# What does thioredoxin want from an antibody Fv?

The target is thioredoxin: MTTIEVIGTGCAKCHQLEKNVLETVKELGLTAEVVKVSDIAEIMKRGVIFTPALMVDGELKVSGRVPSVKELSGMLTKGK

The starting Fv is: VH: QVQLQESGPGLVKPSETLSLTCTVSGFSVSKANWHWVRQAPGKGLEWLGVIFKGMMLIYNTPFTSRLTISVDTSKNQFSLKLSSVTAADTAVYYCARENNYYLPHWGQGTLVTVSS VL: EIVLTQSPDFQSVTPKEKVTITCRASQSVGSEIHWYQQKPDQSPKLLIKHATTLVSGIPSRFSGSGSGTDFTLTINSLEAEDAATYYCQQWSLLSLTFGQGTKLEIK

Folding the sequences together gives this model.
């Protein structure tokens, strides 16, 4: 099962990433788990310096920017 | 018409796992989005998580480490497991079907009490 | 996550009066507020979807309005059966949230 981590501290860009991820996953038919990571210690453990970030199965896909829904769809389906 | 019915033990001991099943009739569990919502006695509604078409999961952040939602398509059911429960997990638990970001269909609810 | 704050928390009301309940979102949700009625010992019942759309089978005395952050549920002529707790709900970020509830009792 794919694990998708949405990493952020609640800033405006972090909220935009959450919105785009929700829209994307409602359109996709993946077997996956989406979790939010907002605890500062957990963010630091993942080596994330710039939020928001997106991590898929432990691999950092984006840091410090917000991908579009189309871009997210590509990122989440490429791992097959 | 869609009907949902929660079932499971009404009493769970602290530190154990709360386990509930929602039986769906009138619609395929693999073709809709299914939610768990709970309500502590005298309190408001608290969203726990969702499973999209039996495949994609989102958990409410406080529950990420303790919550598992799963689907059994052969029985047309989806289930909740909440580990390491405390008295704070005492609530009425509802299953619900989602449509376009709102919840038009709810089960009747089942009370789960966490007590030693 | 988006916090929904309802007002008032509680209201004692007289039949046939107009009742107004508000829901304020901590950030814009567009028109994506949904309203539920919950009577004692019952599950919630959807009344209004997308801020203004009355669900089939719900009496026309119920209406909803608003967009952005400020939303209102109106009962134009209260009936005794409308004594219940009312919740607003949104789902624009990863977490779905409800307002804290507004309890209406008949005076």
């Amino acid at each position: 099962m794919t694990t998708i981590e949405v990493i952020g501290t609640g800033c405006a860009k972090c909220h935009q990433l959450e919105k785009n991820v929700l829209e994307t996953v409602k359109e996709l038919g993946l077997t996956a788990e989406v979790v939010k990571v907002s605890d500062i210690a957990e963010i630091m453990k993942r080596g994330v310096i710039f939020t928001p970030a997106l991590m898929v199965d432990g691999e950092l896909k984006v840091s410090g920017r917000v991908p579009s829904v189309k871009e997210l769809s590509g990122m989440l389906t490429k791992g097959k | 018409q869609v009907q949902l019915q929660e079932s499971g033990p009404g009493l769970v001991k602290p530190s154990e796992t709360l386990s509930l099943t929602c039986t769906v009739s009138g619609f395929s569990v693999s073709k809709a989005n299914w939610h768990w919502v709970r309500q502590a006695p005298g309190k408001g509604l608290e969203w726990l998580g969702v499973i999209f078409k039996g495949m994609m999961l989102i958990y409410n952040t406080p529950f990420t480490s303790r919550l598992t939602i799963s689907v059994d398509t052969s029985k047309n059911q989806f289930s909740l497991k909440l580990s390491s429960v405390t008295a704070a997990d005492t609530a009425v638990y509802y299953c619900a079907r989602e449509n376009n970001y709102y919840l038009p269909h709810w089960g009747q609810g089942t009370l789960v009490t966490v007590s030693s | 996550e988006i916090v929904l704050t309802q007002s008032p928390d509680f209201q004692s009301v007289t039949p046939k009066e107009k009742v107004t309940i508000t829901c304020r979102a901590s950030q814009s949700v567009g028109s994506e507020i949904h309203w539920y009625q919950q009577k004692p010992d019952q599950s919630p019942k959807l009344l209004i979807k997308h801020a203004t759309t009355l669900v089939s089978g719900i009496p026309s005395r119920f209406s909803g309005s608003g967009s952005g952050t400020d939303f209102t549920l109106t009962i134009n002529s209260l009936e005794a059966e409308d004594a219940a707790t009312y919740y607003c709900q949104q789902w624009s970020l990863l977490s779905l949230t409800f307002g804290q509830g507004t309890k209406l009792e008949i005076k």

Antibody residues carry a VH or VL label, and all others belong to the target. Numbering is sequential along each chain.

The site is a helix and its neighboring strand. VL meets the helix around His15, Glu18 and Leu22, while VH surrounds Lys26 and runs its CDR-H2 alongside Ala32 to Val34. All structures and binding effects here are computed rather than measured.

## 1. Asparagine in place of both VH Phe52 and VL Ser92

This variant is predicted to bind far less strongly. In the parent sequence, VH Phe52 lies against Lys26 and VL Ser92 grazes Lys19 and Leu22. The candidate cannot be placed reliably, so losing the aromatic ring is only a plausible cause.

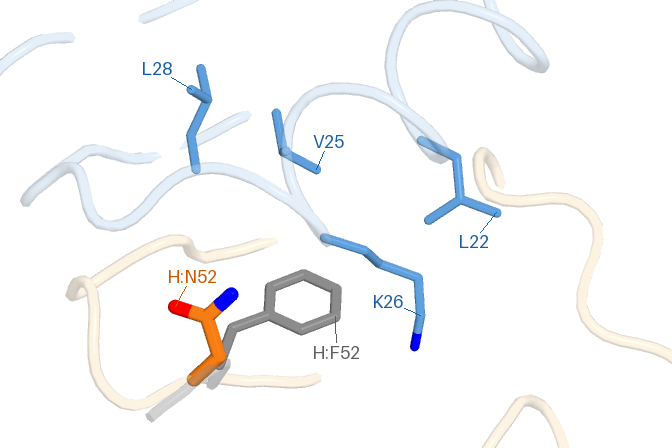
Asparagine (orange) in place of VH Phe52 (gray), overlaid on the parent pose, with target Leu22, Val25 and Lys26 in blue. The close-ups each come from a single predicted structure, whose polar contacts are dashed; the description keeps to bonds found in a majority of the models.

## 2. Glycine in place of VH Asn33, arginine in place of VH Glu98

The predicted hold is far weaker, with no dependable binding geometry. VH Glu98 normally forms a salt bridge with Lys26, which VH Asn33 brushes. Arginine could turn that attraction into repulsion, though neither substitution is tested alone.

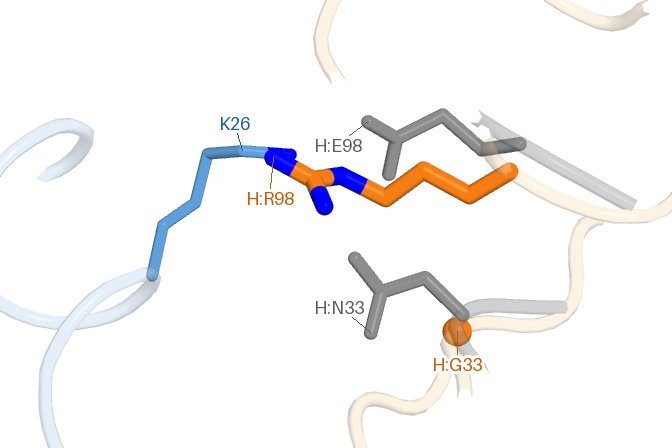
Arginine and glycine in place of VH Glu98 and VH Asn33, overlaid on the parent pose near Lys26.

## 3. Valine in place of VH Asn99, glycine in place of VL Leu93

So here's the deal: this pair is predicted to bind better. VH position 99 makes no lasting contact either way. Glycine gives up the packing of VL Leu93 against His15 and Glu18, but His15 gains contact with VL Ile2 and trades its hydrogen bond with VL Gln27 for one with VL Ser92. VL Leu94 loses Val21 and Leu22.

Glycine may let the loop resettle, but the credit cannot be divided. Both substitutions enter the parent sequence.

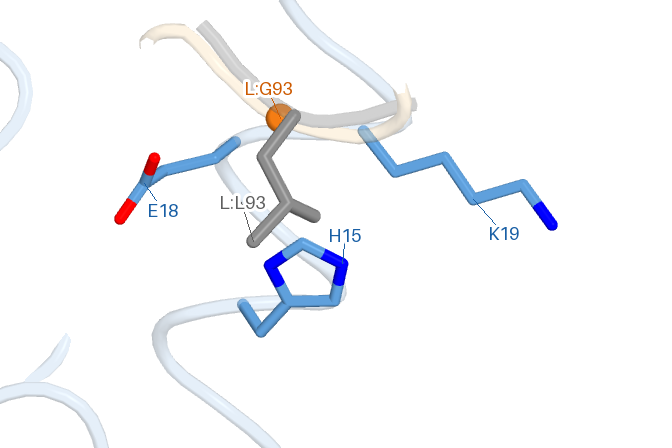
Glycine in place of VL Leu93, near His15, Glu18 and Lys19.

## 4. Tryptophan in place of VH Leu57, aspartate in place of VL Gln27

Relative to the parent sequence, this candidate is expected to bind worse. Tryptophan keeps the backbone hydrogen bonds to Ala32 and Val34 and adds packing against Thr31 and Ala32. However, aspartate loses glutamine's hydrogen bond to the Gly10 backbone and most of its His15 contact, while VH Tyr59 leaves Glu33. Those losses may outweigh the gain.

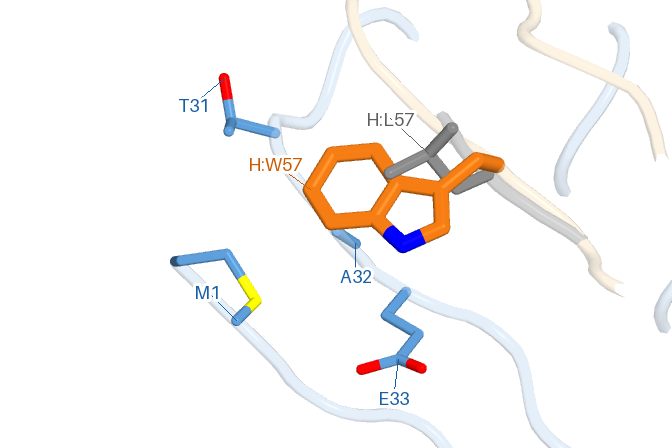
Tryptophan in place of VH Leu57, near Met1, Thr31, Ala32 and Glu33.

## 5. Glycine in place of VH Met55, aspartate in place of VH Pro104

The change is about neutral for predicted binding and is not kept. Glycine gives up methionine's packing against Gly29 and Leu30 and its backbone hydrogen bond with Ala32, suggesting that these are dispensable. VH position 104 has no consistent target contact before or after.

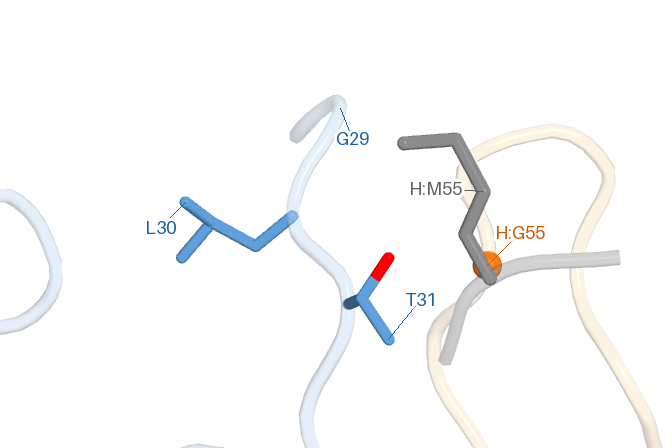
Glycine in place of VH Met55, near Gly29, Leu30 and Thr31.

## 6. Tryptophan in place of VH Ile58

This variant is expected to bind much less strongly, and its placement is uncertain. VH Ile58 rests against Val34 beside the paired backbones, where a bulky indole probably lacks room.

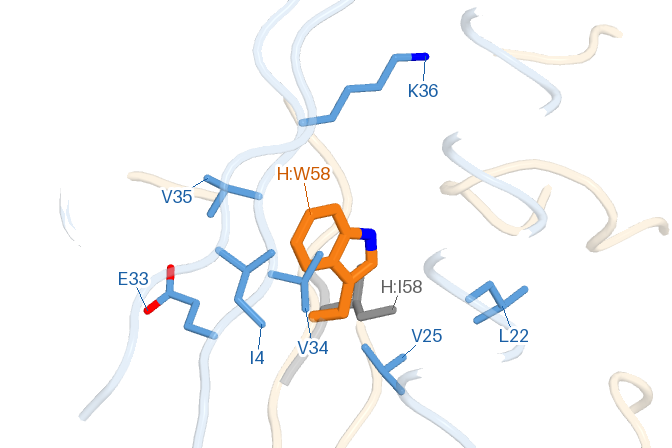
Tryptophan in place of VH Ile58, overlaid on the parent pose near Glu33, Val34 and Val35.

## 7. Glutamine in place of VH Met55

The modelled hold is essentially unchanged, so methionine stays. Glutamine only skims Gly29 through Ala32 and lacks the Ala32 backbone bond, again suggesting a tolerant position.

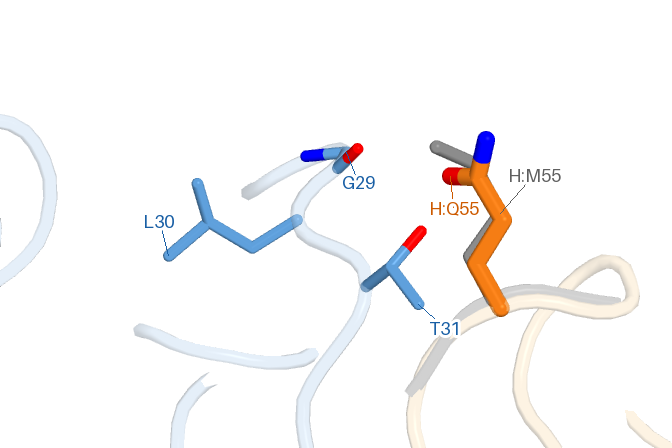
Glutamine in place of VH Met55, near Gly29, Leu30 and Thr31.

## 8. Tyrosine in place of VH Phe52

Here's the deal with tyrosine: predicted binding is far worse. It keeps the Lys26 contact and adds a hydrogen bond there, but loses Val25. VH Met56, VH Leu57 and VH Tyr59 also lose Leu30, Met1 and Glu33, respectively. Accommodating one hydroxyl apparently disturbs much of CDR-H2.

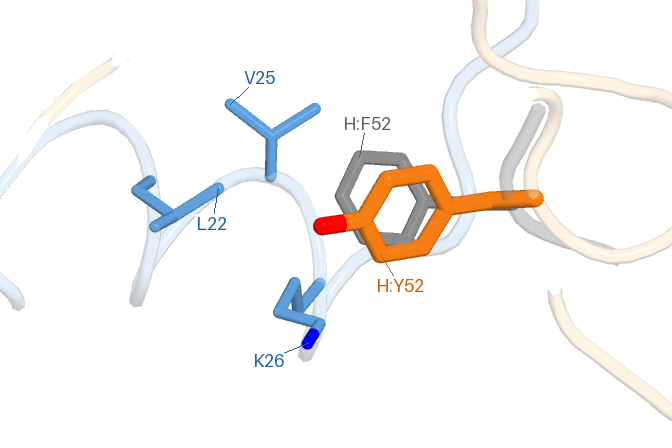
Tyrosine in place of VH Phe52, near Leu22, Val25 and Lys26.

## 9. Aspartate in place of VH Phe52

Compared with the parent sequence, aspartate is predicted to bind far worse, and no trustworthy complex emerges. An acid near Lys26 sounds attractive, but it probably cannot replace a ring covering Val25 and the lysine's hydrocarbon stem.

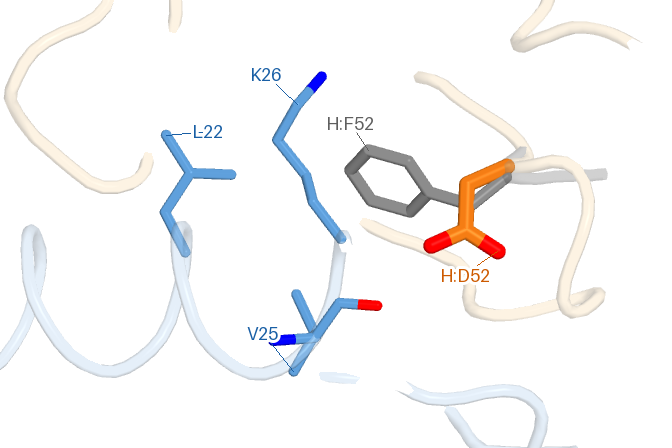
Aspartate in place of VH Phe52, overlaid on the parent pose near Leu22, Val25 and Lys26.

## 10. Threonine in place of VH Leu57, phenylalanine in place of VH Tyr101

The change badly hurts predicted binding and leaves the pose unresolved. In the parent sequence, VH Leu57 contacts Met1 and Glu33, and VH Tyr101 covers Leu22 and Lys26. Losing either the leucine's reach or the tyrosine's hydroxyl could be responsible.

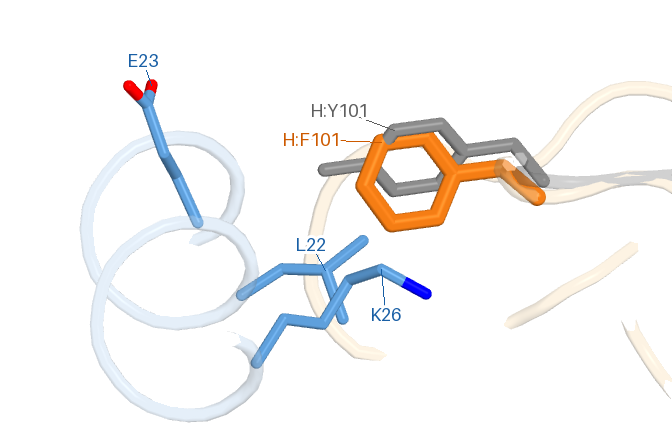
Phenylalanine in place of VH Tyr101, overlaid on the parent pose near Leu22, Glu23 and Lys26.

## 11. Threonine in place of VH Met56

This variant is predicted to bind far more strongly and becomes the parent sequence. Methionine lies against Val25, Leu30, Ala32 and Val34. Threonine keeps Val25 and Ala32 while hydrogen bonding to the Leu30 backbone through both its own backbone and its hydroxyl. VH Phe52 also gains Leu22. The shorter side chain probably lets CDR-H2 seat more closely.

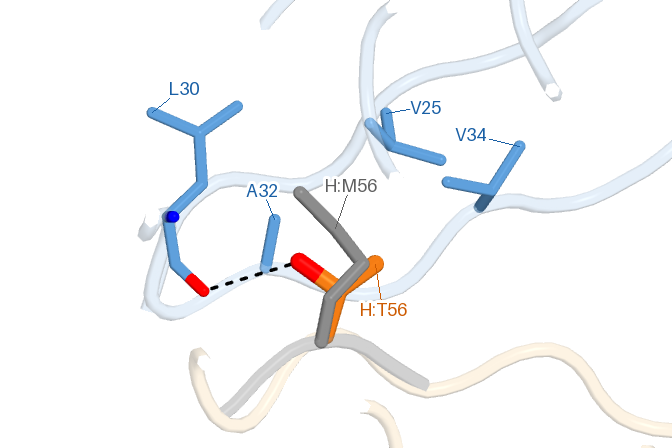
Threonine in place of VH Met56, near Val25, Leu30, Ala32 and Val34.

## 12. Valine in place of VH Gly54, glutamine in place of VL Trp91

The computed hold is far weaker. Valine loses glycine's light contact with Gly29 through Thr31, while glutamine still meets Leu22. VL Leu94 trades Lys36 for Leu22, and VH Met55 regains a backbone bond with Ala32. These modest shifts don't explain so large a drop.

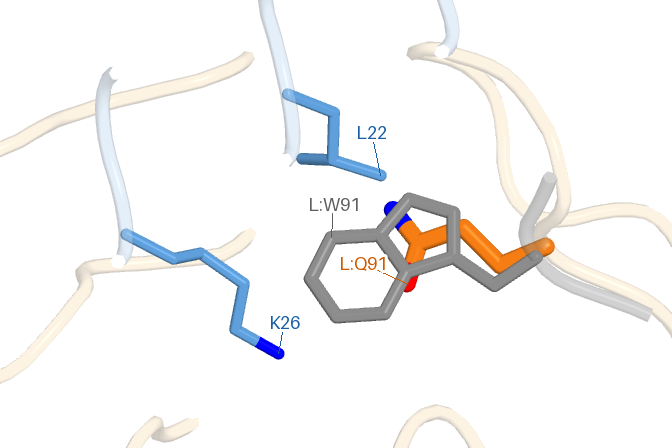
Glutamine in place of VL Trp91, near Leu22 and Lys26.

## 13. Proline in place of VH Gly54, aspartate in place of VH Thr56

The deal here is far worse predicted binding, in a different pose. The Leu30 hydrogen bonds disappear, leaving proline just brushing Ala12 and aspartate Gln16. Proline may distort the loop, or aspartate's charge may be unwelcome beside Val25 and Ala32.

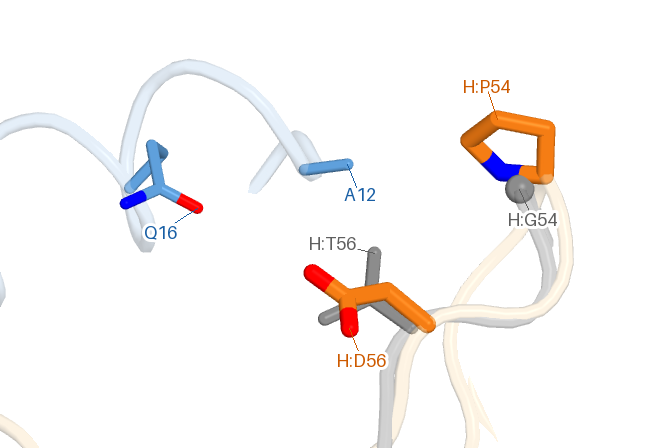
Proline and aspartate in place of VH Gly54 and VH Thr56, near Ala12 and Gln16, with the parent overlaid on the new pose.

## 14. Phenylalanine in place of VH Thr56

Against the parent sequence, phenylalanine is expected to bind far worse. It reaches the same residues methionine does but forfeits threonine's hydrogen bonds. VH Phe52 also loses Val25, and VL Leu94 loses Lys36. Hydrophobic bulk seems a poor trade for a close polar fit.

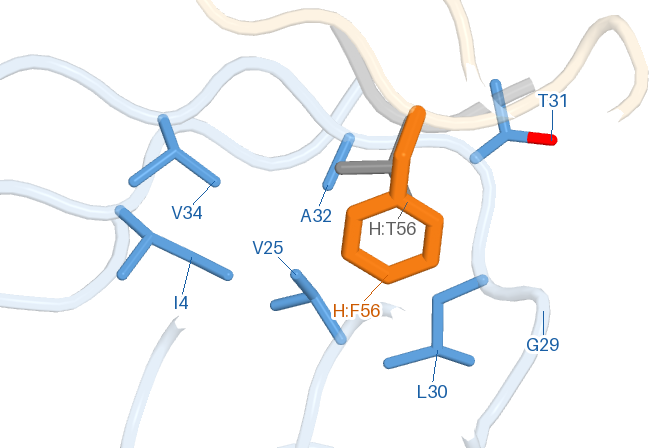
Phenylalanine in place of VH Thr56, near Val25, Leu30, Ala32 and Val34.

## 15. Valine in place of VH Met55, tyrosine in place of VL Trp91

This change is roughly neutral for modelled binding and is not carried forward. Where methionine now makes only glancing contact, valine meets Gly29 and Leu30 and bonds with the Ala32 backbone. VH Thr56 loses its backbone-to-backbone bond with Leu30, perhaps offsetting that. Tyrosine preserves an aromatic contact with Leu22, which VL Leu94 now also reaches.

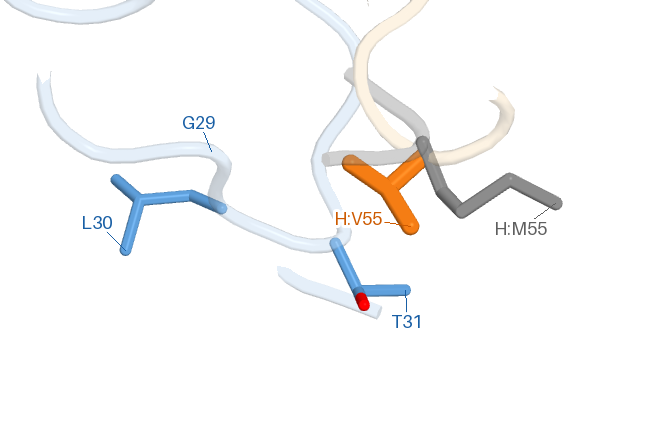
Valine in place of VH Met55, near Gly29, Leu30 and Thr31.

## 16. Serine in place of VL Trp91

The serine variant is predicted to bind far less strongly, without a reliable pose. A small polar side chain presumably cannot cover hydrophobic Leu22 as tryptophan or tyrosine does.

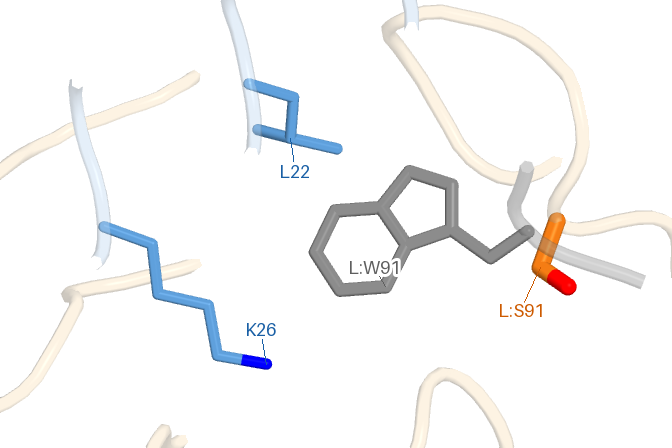
Serine in place of VL Trp91, overlaid on the parent pose near Leu22 and Lys26.

## 17. Threonine in place of VH Tyr101

The predicted hold is much weaker. Tyrosine spans Leu22 and Lys26, whereas threonine only grazes Lys26 and is probably too short. VL Trp91 picks up Lys26, but VH Leu57 loses Glu33 and VL Leu94 loses Lys36.

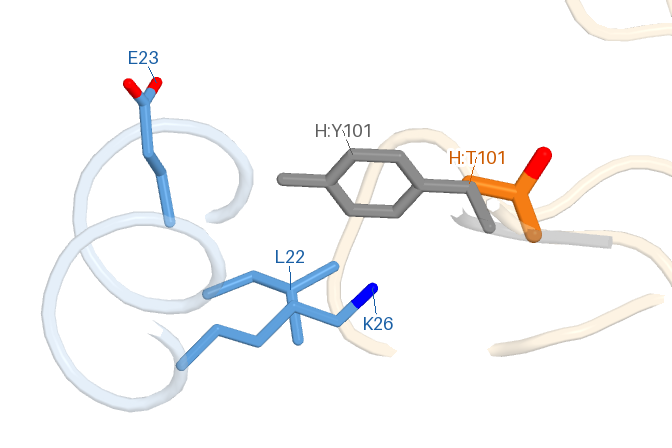
Threonine in place of VH Tyr101, near Leu22, Glu23 and Lys26.

## 18. Alanine in place of VH Tyr101, arginine in place of VL Ser95

The pair severely hurts predicted binding, and no convincing arrangement emerges. Alanine removes the ring over Leu22 and Lys26, a likely cost given the threonine result. Arginine replaces a serine in faint contact with Glu18, and its share is unknown.

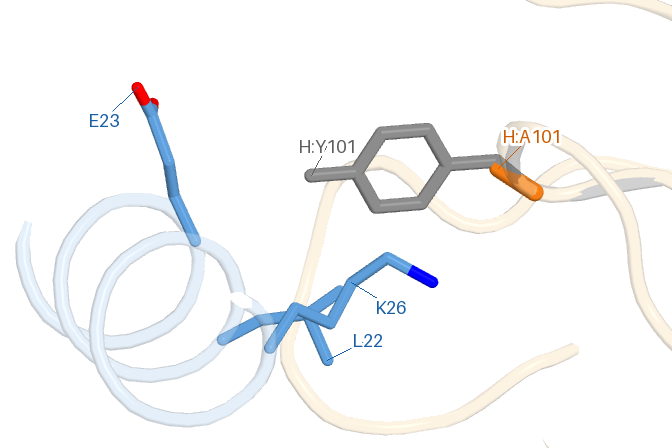
Alanine in place of VH Tyr101, overlaid on the parent pose near Leu22, Glu23 and Lys26.

## What the predictions favor

Candidate 11 ranks best overall, with far better predicted binding than the start. It carries threonine in place of VH Met56, valine in place of VH Asn99 and glycine in place of VL Leu93.

Its sequence is: VH: QVQLQESGPGLVKPSETLSLTCTVSGFSVSKANWHWVRQAPGKGLEWLGVIFKGMTLIYNTPFTSRLTISVDTSKNQFSLKLSSVTAADTAVYYCAREVNYYLPHWGQGTLVTVSS VL: EIVLTQSPDFQSVTPKEKVTITCRASQSVGSEIHWYQQKPDQSPKLLIKHATTLVSGIPSRFSGSGSGTDFTLTINSLEAEDAATYYCQQWSGLSLTFGQGTKLEIK

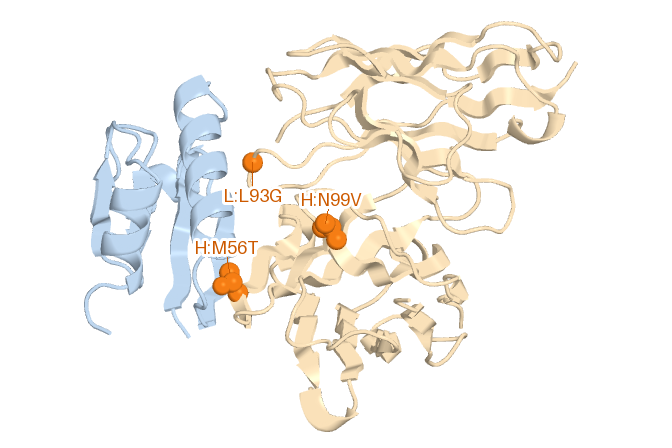
The final complex, with thioredoxin pale blue, the Fv pale orange and side chains that differ from the start as orange spheres.

On the helix, the predictions favor aromatic cover around Leu22, Val25 and Lys26: VH Phe52, VH Tyr101 and VL Trp91, where tyrosine may also serve. VH Glu98 supplies a countercharge for Lys26. Farther along, VL Ile2 and VL Ser92 meet His15, and VL Leu94 links Glu18 to the target's strands. VL Gly93 is favored in combination with VH Val99.

Along the strand, they favor a close CDR-H2 fit. Small, polar VH Thr56 bonds to the Leu30 backbone, VH Leu57 pairs its backbone with Ala32 and Val34, and aliphatic VH Ile58 sits against Val34. VH position 55 appears to tolerate variety.

They argue against bulky rings at VH positions 56 and 58, polar groups at VH position 52, short side chains at VH position 101 or VL position 91, and probably a positive charge facing Lys26.